The target is the ribosome maturation factor RimM from a Chloroflexota bacterium.

Target sequence: MTSHKITVGEINGPWGVRGHVKVTPFTSNPNRLKTNAIVIVKNRDTTIVDVKTISKSLVLKFDNVDSKEAASKLRGELIEIDESQLPELPSDSFYVHDLEGMVVFSTNGNKIGTLQEVLQTGANDVYLIGTTTNTEILIPAIRSVVLEIDTQNNRMVVGPLDDFSL

Starting nanobody, numbered sequentially: QVQLVESGGGLVQAGGSLRLSCVVSGSISSNEIIGWYRQAPGKQRELVAAIINGRIKLYVDSVKGRFTISKDNAKKTVYLQMNSLKPEDTADYFCNLITISRGRQYVWGQGTQVTVSS

Computed backbone of the complex, before any changes:
């Protein structure tokens, strides 16, 4: 089975002349974009070898990206990780009130909406998500769909829902 | 007004195949989950496979590679193709619809029994 990728940042362009890039992070987890982290860029595994915060900007250096020209070619590329790096979800260990109001993201880092209600069906629960376009979607609460629940950061990651017509 | 009618269950030897059908009568929306669930004696009902919004297909790990869910929009029918059947697949199989049209509806079919003999 093809593994799913989760977007953790976007490359905005080169910084300096040694191959560093400016990055907009899509993750609040500091361990995703740290020195020695292995990430996916242009469908290739690469290692972050330097991390800087300069003024308000995150700046990364990737292994084997050693010039401004090489860094410039990465403008607009996404920084991804494999879903196998996510913690396993104990889906039946959460209280409903801790889930309601969670902000829901797709694996590519886009905000889908907010969990409005947990629907108990007599089998697996179904989450009702109010989308950013004021529509509603239904998501079954199974491990292949609900990939991460982080009650500390009020954040849920779901996927793969790219085929949804919202 | 929505009703679900399952068919296609029966007795089959291990390694065999069955195709379950769930015919949906009445109007349904584009925002629905149609799923196959199963319940073995003394166990809780569990999801087997689902189609979200007619396109996204989901399977639990125990049936991946053996079971295929599909939908025929013209016949308003959802199928579960079950291949390489095992005795542990023996259960009552239920079709379920969850939709937000006409209010939130949770509709179950009557079930169809699948028995897999060794």
């Amino acid at each position: 089975m093809t593994s799913h990728k989760i977007t953790v940042g976007e490359i905005n362009g080169p910084w300096g002349v040694r191959g560093h890039v400016k990055v907009t992070p899509f993750t609040s987890n500091p361990n995703r974009l740290k020195t020695n982290a292995i990430v996916i860029v242009k469908n290739r595994d690469t290692t972050i070898v330097d991390v800087k915060t300069i003024s308000k900007s995150l700046v990364l250096k990737f292994d084997n990206v050693d010039s401004k020209e090489a860094a410039s070619k990465l403008r607009g590329e996404l920084i991804e990780i494999d879903e196998s790096q996510l913690p396993e979800l104990p889906s039946d260990s959460f209280y409903v009130h801790d889930l309601e109001g969670m902000v829901v993201f797709s694996t590519n880092g886009n905000k889908i909406g907010t969990l409005q209600e947990v629907l108990q069906t007599g089998a697996n629960d179904v989450y009702l998500i109010g989308t950013t376009t004021n529509t509603e979607i239904l998501i079954p609460a199974i491990r292949s769909v609900v990939l991460e629940i982080d009650t500390q950061n009020n954040r849920m990651v779901v996927g793969p829902l790219d085929d949804f017509s919202l | 007004q929505v009703q679900l009618v399952e068919s296609g269950g029966g007795l089959v030897q291990a390694g065999g195949s069955l195709r379950l059908s769930c015919v949906v009568s009445g109007s349904i929306s584009s925002n629905e989950i149609i799923g196959w669930y199963r319940q073995a004696p003394g166990k809780q009902r569990e999801l087997v496979a689902a189609i979200i919004n007619g396109r996204i297909k989901l399977y639990v790990d125990s049936v991946k590679g053996r079971f295929t869910i599909s939908k025929d929009n013209a016949k308003k029918t959802v199928y579960l193709q079950m291949n390489s059947l095992k005795p542990e697949d023996t259960a009552d199989y239920f079709c379920n619809l969850i939709t937000i049209s006409r209010g939130r509806q949770y509709v179950w079919g009557q079930g169809t029994q699948v028995t897999v003999s060794s």

All structures and binding effects described here are predicted, not measured.

## Variant 1: I33P

I33P places proline in the binder's CDR1. The starting design, the first template, has no reliable pose, so the contacts of I33 are unknown. The variant ranks worse and is dropped. Its pose is also uncertain, leaving the result unexplained.

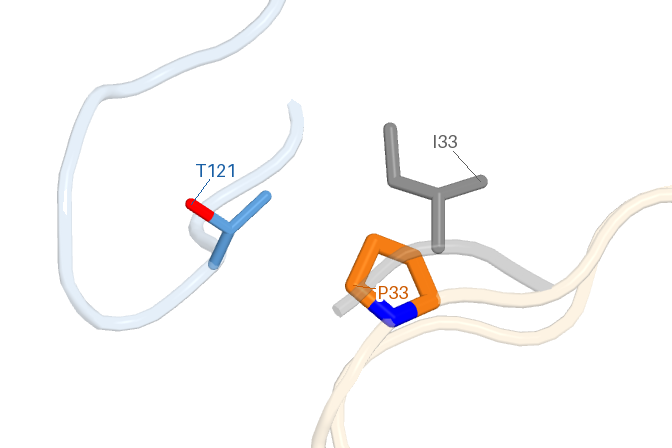
I33P near target T121, with the old side chain gray, the new one orange and target residues blue. These views use one predicted model apiece and draw its polar contacts as dashes; only those that persist from model to model count as bonds in the text.

## Variant 2: I98P

I98P changes a CDR3 isoleucine whose partners are likewise unknown. This ranks worse, and the template stays. No dependable pose emerges; proline may restrict the backbone unfavorably at the base of the loop.

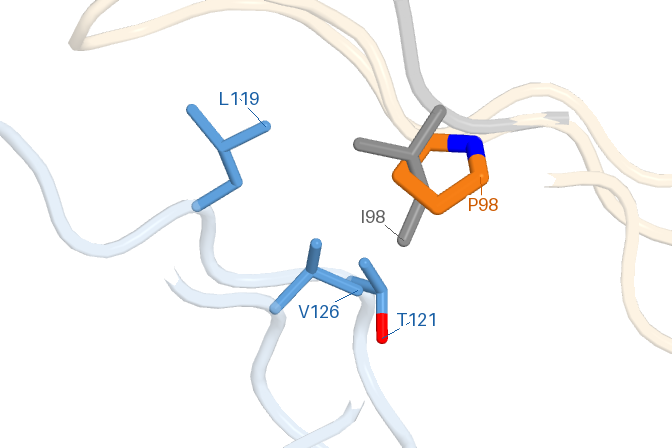
I98P with target L119, T121 and V126.

## Variant 3: I98H

I98H gives the same position a polar ring. It ranks worse than the template and is set aside. The binder still cannot be placed reliably, so a preference for nonpolar side chains here is only a guess.

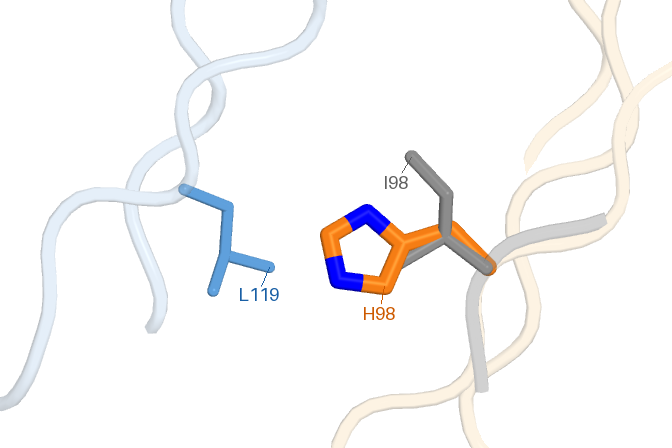
I98H beside target L119.

## Variant 4: N31D/R104N

N31D/R104N adds a negative charge to CDR1 and removes a positive one from CDR3, at positions with no established contacts. The ranking hardly moves, and neither change is kept. The pose remains too uncertain to interpret.

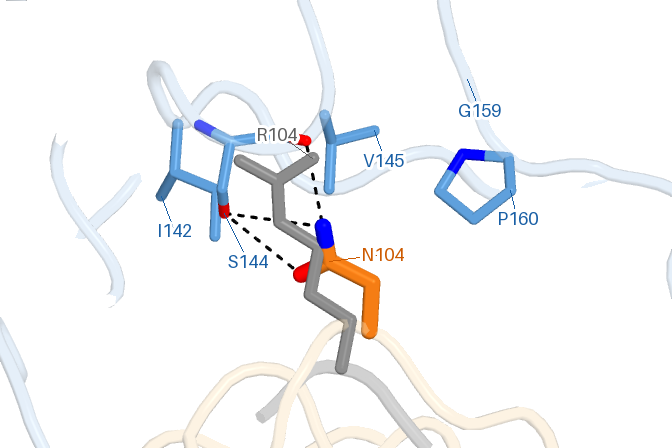
R104N with target I142, S144, V145, G159 and P160.

## Variant 5: E32Y/I98L

E32Y/I98L replaces a CDR1 acid with an aromatic ring and moves the branch point of the CDR3 side chain. Neither old residue has known partners. The pair ranks better and becomes the template.

A credible pose now appears, with binder L98 resting on target V126 and binder Y32 grazing target L138. Leucine may fit this hydrophobic strand surface better than isoleucine, though either change could be responsible.

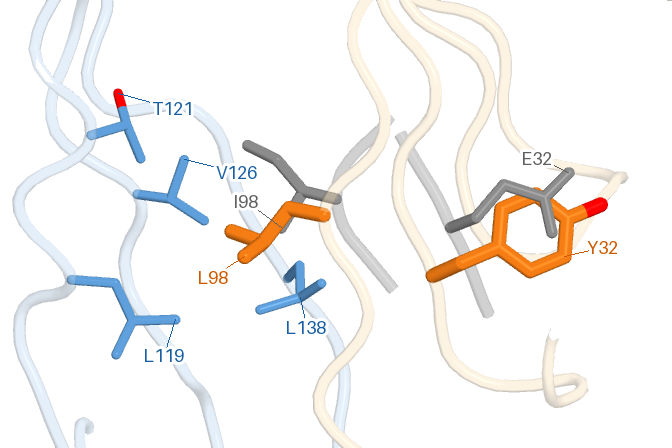
I98L and E32Y with target L119, T121, V126 and L138.

## Variant 6: R55M/R104W

R55M/R104W makes two binder arginines hydrophobic. R55 in CDR2 only brushes target S165 and L166, while R104 in CDR3 forms a salt bridge with target E117. The variant ranks far worse and is discarded.

The pose becomes uncertain again. Losing the salt bridge is a plausible cause, although the changes are not separated. Removing R104 in variant 4 may have mattered less because that template had no settled pose to lose.

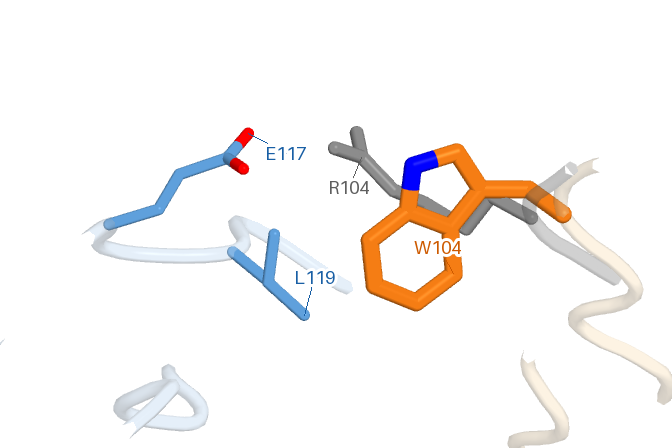
R104W laid onto the template's pose, with target E117 and L119.

## Variant 7: I100L/Y106E

I100L/Y106E alters CDR3, where I100 lies against target L128 and L138, and Y106 against target T121. It ranks about the same, so the template is unchanged.

Binder L100 keeps both leucine partners, as expected of a similar hydrophobic side chain. Binder E106 still meets target T121 and hydrogen-bonds to the backbone of G122, with no evident net benefit.

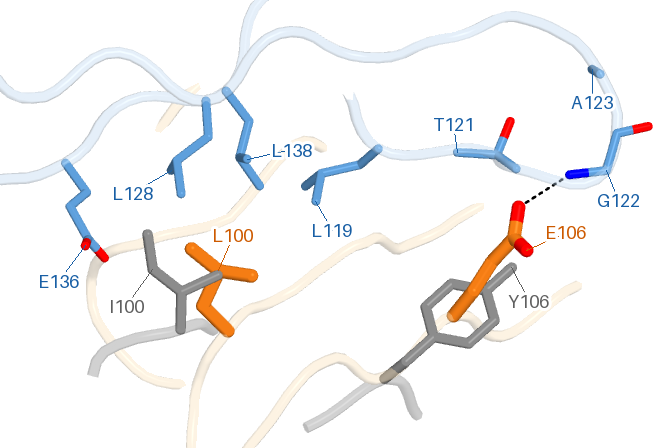
I100L and Y106E with target T121, G122, L128 and L138.

## Variant 8: N31I/T99S

N31I/T99S changes CDR1 residue N31, in glancing contact with target E136 and I137, and CDR3 residue T99, which has no consistent partner. The result ranks better, and both changes carry forward.

Binder I31 packs against target E136 and L138, and binder S99 lightly touches that same leucine. In CDR2, N53 gains a hydrogen bond to the target's E136 backbone. A closer fit along this strand probably explains the pair's gain.

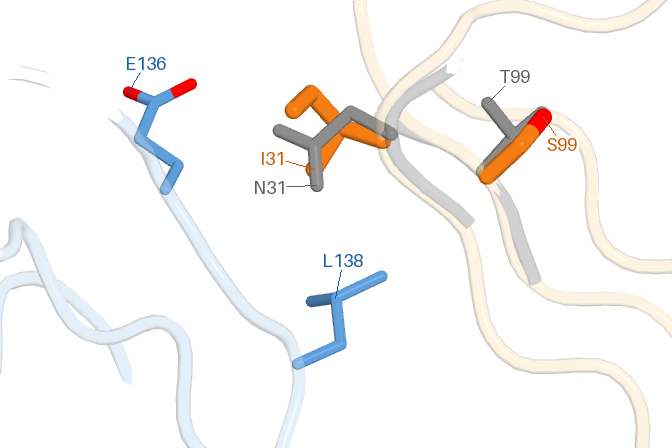
N31I and T99S with target E136 and L138.

## Variant 9: I31T/K57T/Y106L

I31T/K57T/Y106L spans all three CDRs. Binder I31 sits on target E136 and L138, K57 skims target D163, and Y106 contacts target T121 while hydrogen-bonding to the G122 backbone. Ranking better, this variant takes over as the template.

Binder T31 and L106 preserve the packing, though the G122 bond is gone, and T57 has no stable contact. Elsewhere, binder L98 reaches target L119, I100 reaches target E136, and framework W108 hydrogen-bonds to the backbone of target T121. The gain may come from this wider settling and cannot be assigned to one change.

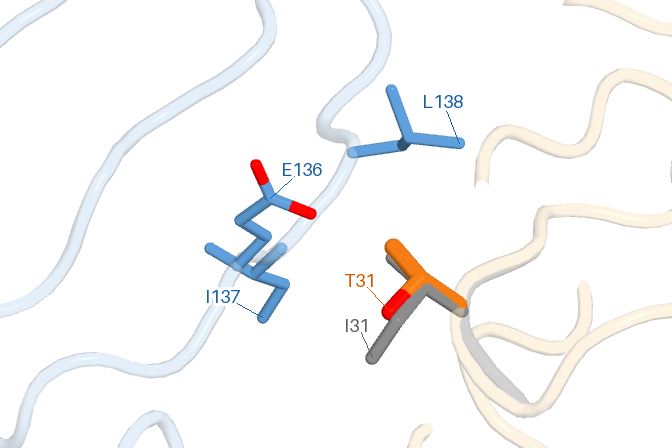
I31T with target E136, I137 and L138.

## Variant 10: S101G

S101G removes a CDR3 side chain that makes no lasting contact with the target. The change ranks better and joins the template. G101 has no steady partner either, so contacts do not explain the gain. Glycine may let the loop turn more easily beside binder I100.

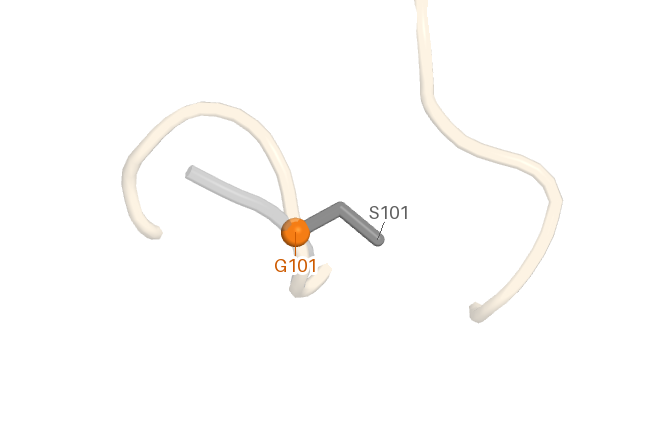
S101G, with no target residue close enough to draw.

## Variant 11: N53Y/R55H/L98Y

N53Y/R55H/L98Y introduces three rings. In CDR2, N53 hydrogen-bonds to the backbone of target E136 and R55 grazes target S165; in CDR3, L98 covers target L119 and V126. The combination ranks far worse and is not kept.

Binder Y53 meets target I137 and L166 and bonds to the L138 backbone instead, while binder H55 finds no regular partner. Binder Y98 keeps target L119 but trades V126 for L138, and binder I52 loses target I137. The bulky tyrosines may disturb a close hydrophobic fit.

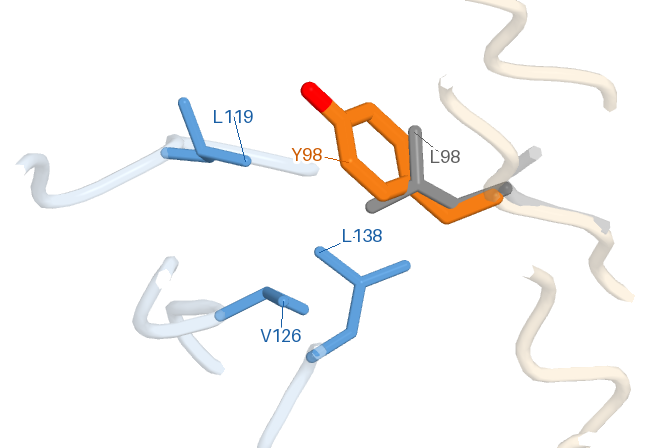
L98Y with target L119, V126 and L138.

## Variant 12: T31S/L98Y

T31S/L98Y trims binder T31, which rests on target E136 and L138, and enlarges binder L98, which rests on target L119 and V126. It ranks far worse, leaving the template in place.

No reliable pose remains. Both variants containing L98Y fall sharply, suggesting that tyrosine is too large or polar for this patch, although it is never tested alone. Losing the methyl group of T31 may also contribute.

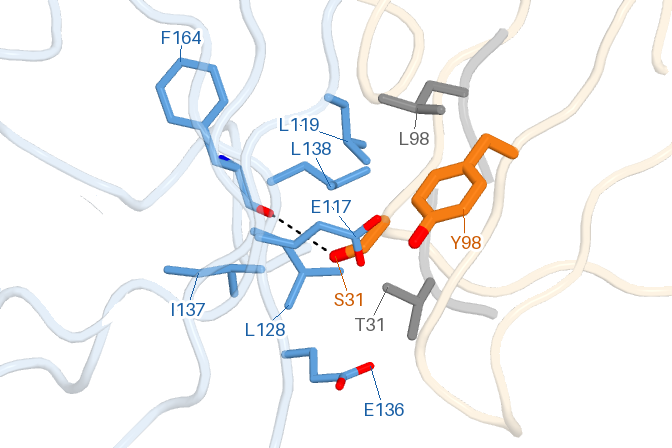
L98Y and T31S with target residues including L119, L128, E136 and L138.

## Variant 13: T31V/R55I

T31V/R55I makes two binder positions nonpolar: T31, against target E136 and L138, and R55, just touching target S165. The variant ranks about level with the template, which is retained.

Binder V31 keeps the same partners, consistent with its threonine-like shape. Binder I55 gains packing on target F164, but binder L58 loses target L161, and these effects may cancel.

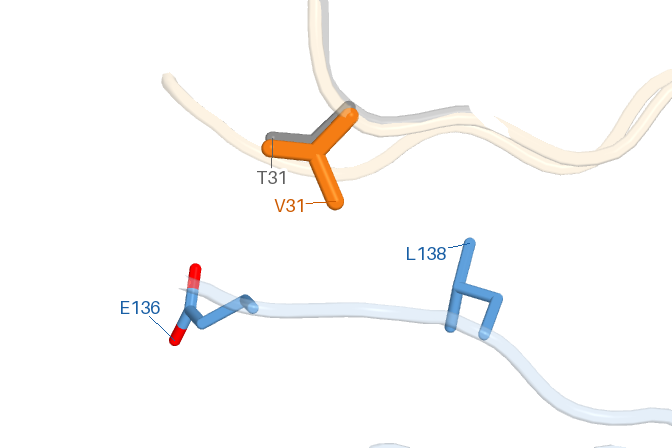
T31V with target E136 and L138.

## Variant 14: L58F/R104K

L58F/R104K changes CDR2 residue L58, which nestles against target P140, V145 and L161, and CDR3 residue R104, the charge partner of target E117. There is little difference in rank, and neither change is adopted.

Binder F58 contacts target I142 and V145, exchanging some hydrophobic partners for another. Binder K104 preserves the salt bridge and also leans on target L119, suggesting that either positive side chain can serve.

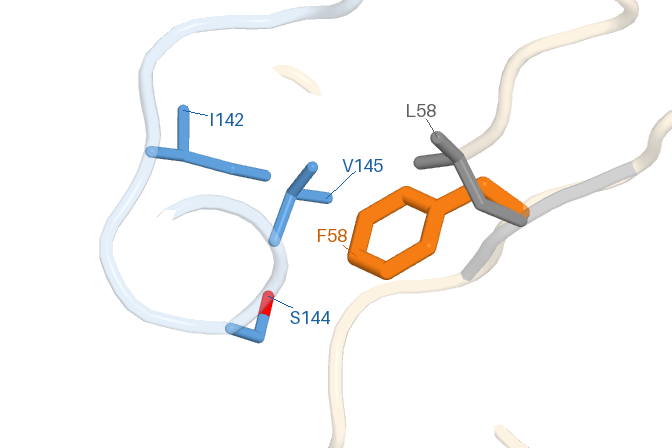
L58F with target I142, S144 and V145.

## Variant 15: T31F/R55N/I100H

T31F/R55N/I100H changes a residue in each CDR. In the template, T31 contacts target E136 and L138, R55 brushes target S165, and I100 spans target L128 and L138. This variant ranks far worse and is dropped.

Binder F31 shifts to target T135 and E136, H100 retains only target L128, and N55 has no consistent contact. Binder R104 gains packing on target L119. Positions 31 and 100 both lose target L138, a likely reason for the decline.

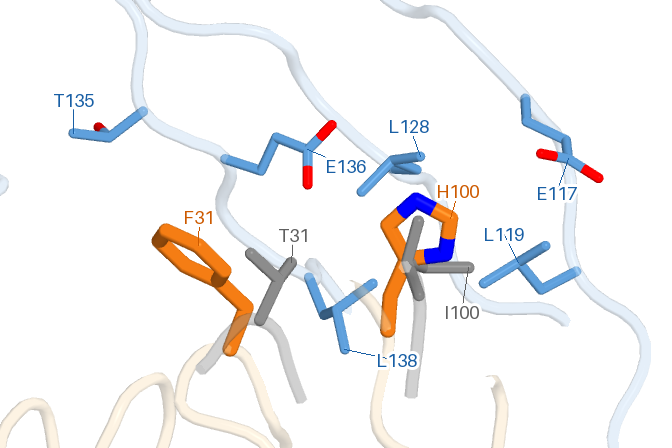
I100H and T31F with target L128, T135, E136 and L138.

## Final design and target preferences

The best design is variant 10, which carries N31T/E32Y/K57T/I98L/T99S/S101G/Y106L. It ranks far better than the start, and its predicted interface is moderately confident.

Final sequence: QVQLVESGGGLVQAGGSLRLSCVVSGSISSTYIIGWYRQAPGKQRELVAAIINGRITLYVDSVKGRFTISKDNAKKTVYLQMNSLKPEDTADYFCNLLSIGRGRQLVWGQGTQVTVSS

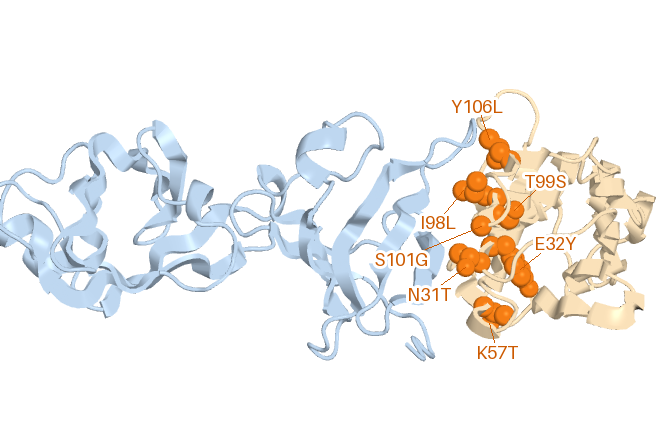
The final complex, with the target pale blue, the binder pale orange and side chains that differ from the start as orange spheres.

The predictions favor medium-sized aliphatic side chains over the target's hydrophobic strands: leucine at binder position 98 on target L119 and V126, and isoleucine or leucine at 100 on target L128 and L138. Binder position 31 suits a beta-branched residue (threonine, valine or isoleucine) against target E136 and L138. A positive residue at 104 pairs with target E117, and glycine is preferred over serine at 101.

Further modelled packing comes from binder I33, L47 and L58 around target P140, I52 on target I137, I56 on target L161, D163 and F164, and L106 on target T121. Binder Y37 hydrogen-bonds to target N124, while binder N53 and W108 bond to the backbones of target E136 and T121, respectively.

The predictions disfavor proline at binder position 33 and proline or histidine at 98, at least in the starting design. They also disfavor combinations that put tyrosine at 98, pull positions 31 and 100 off target L138, or give up the salt bridge to target E117.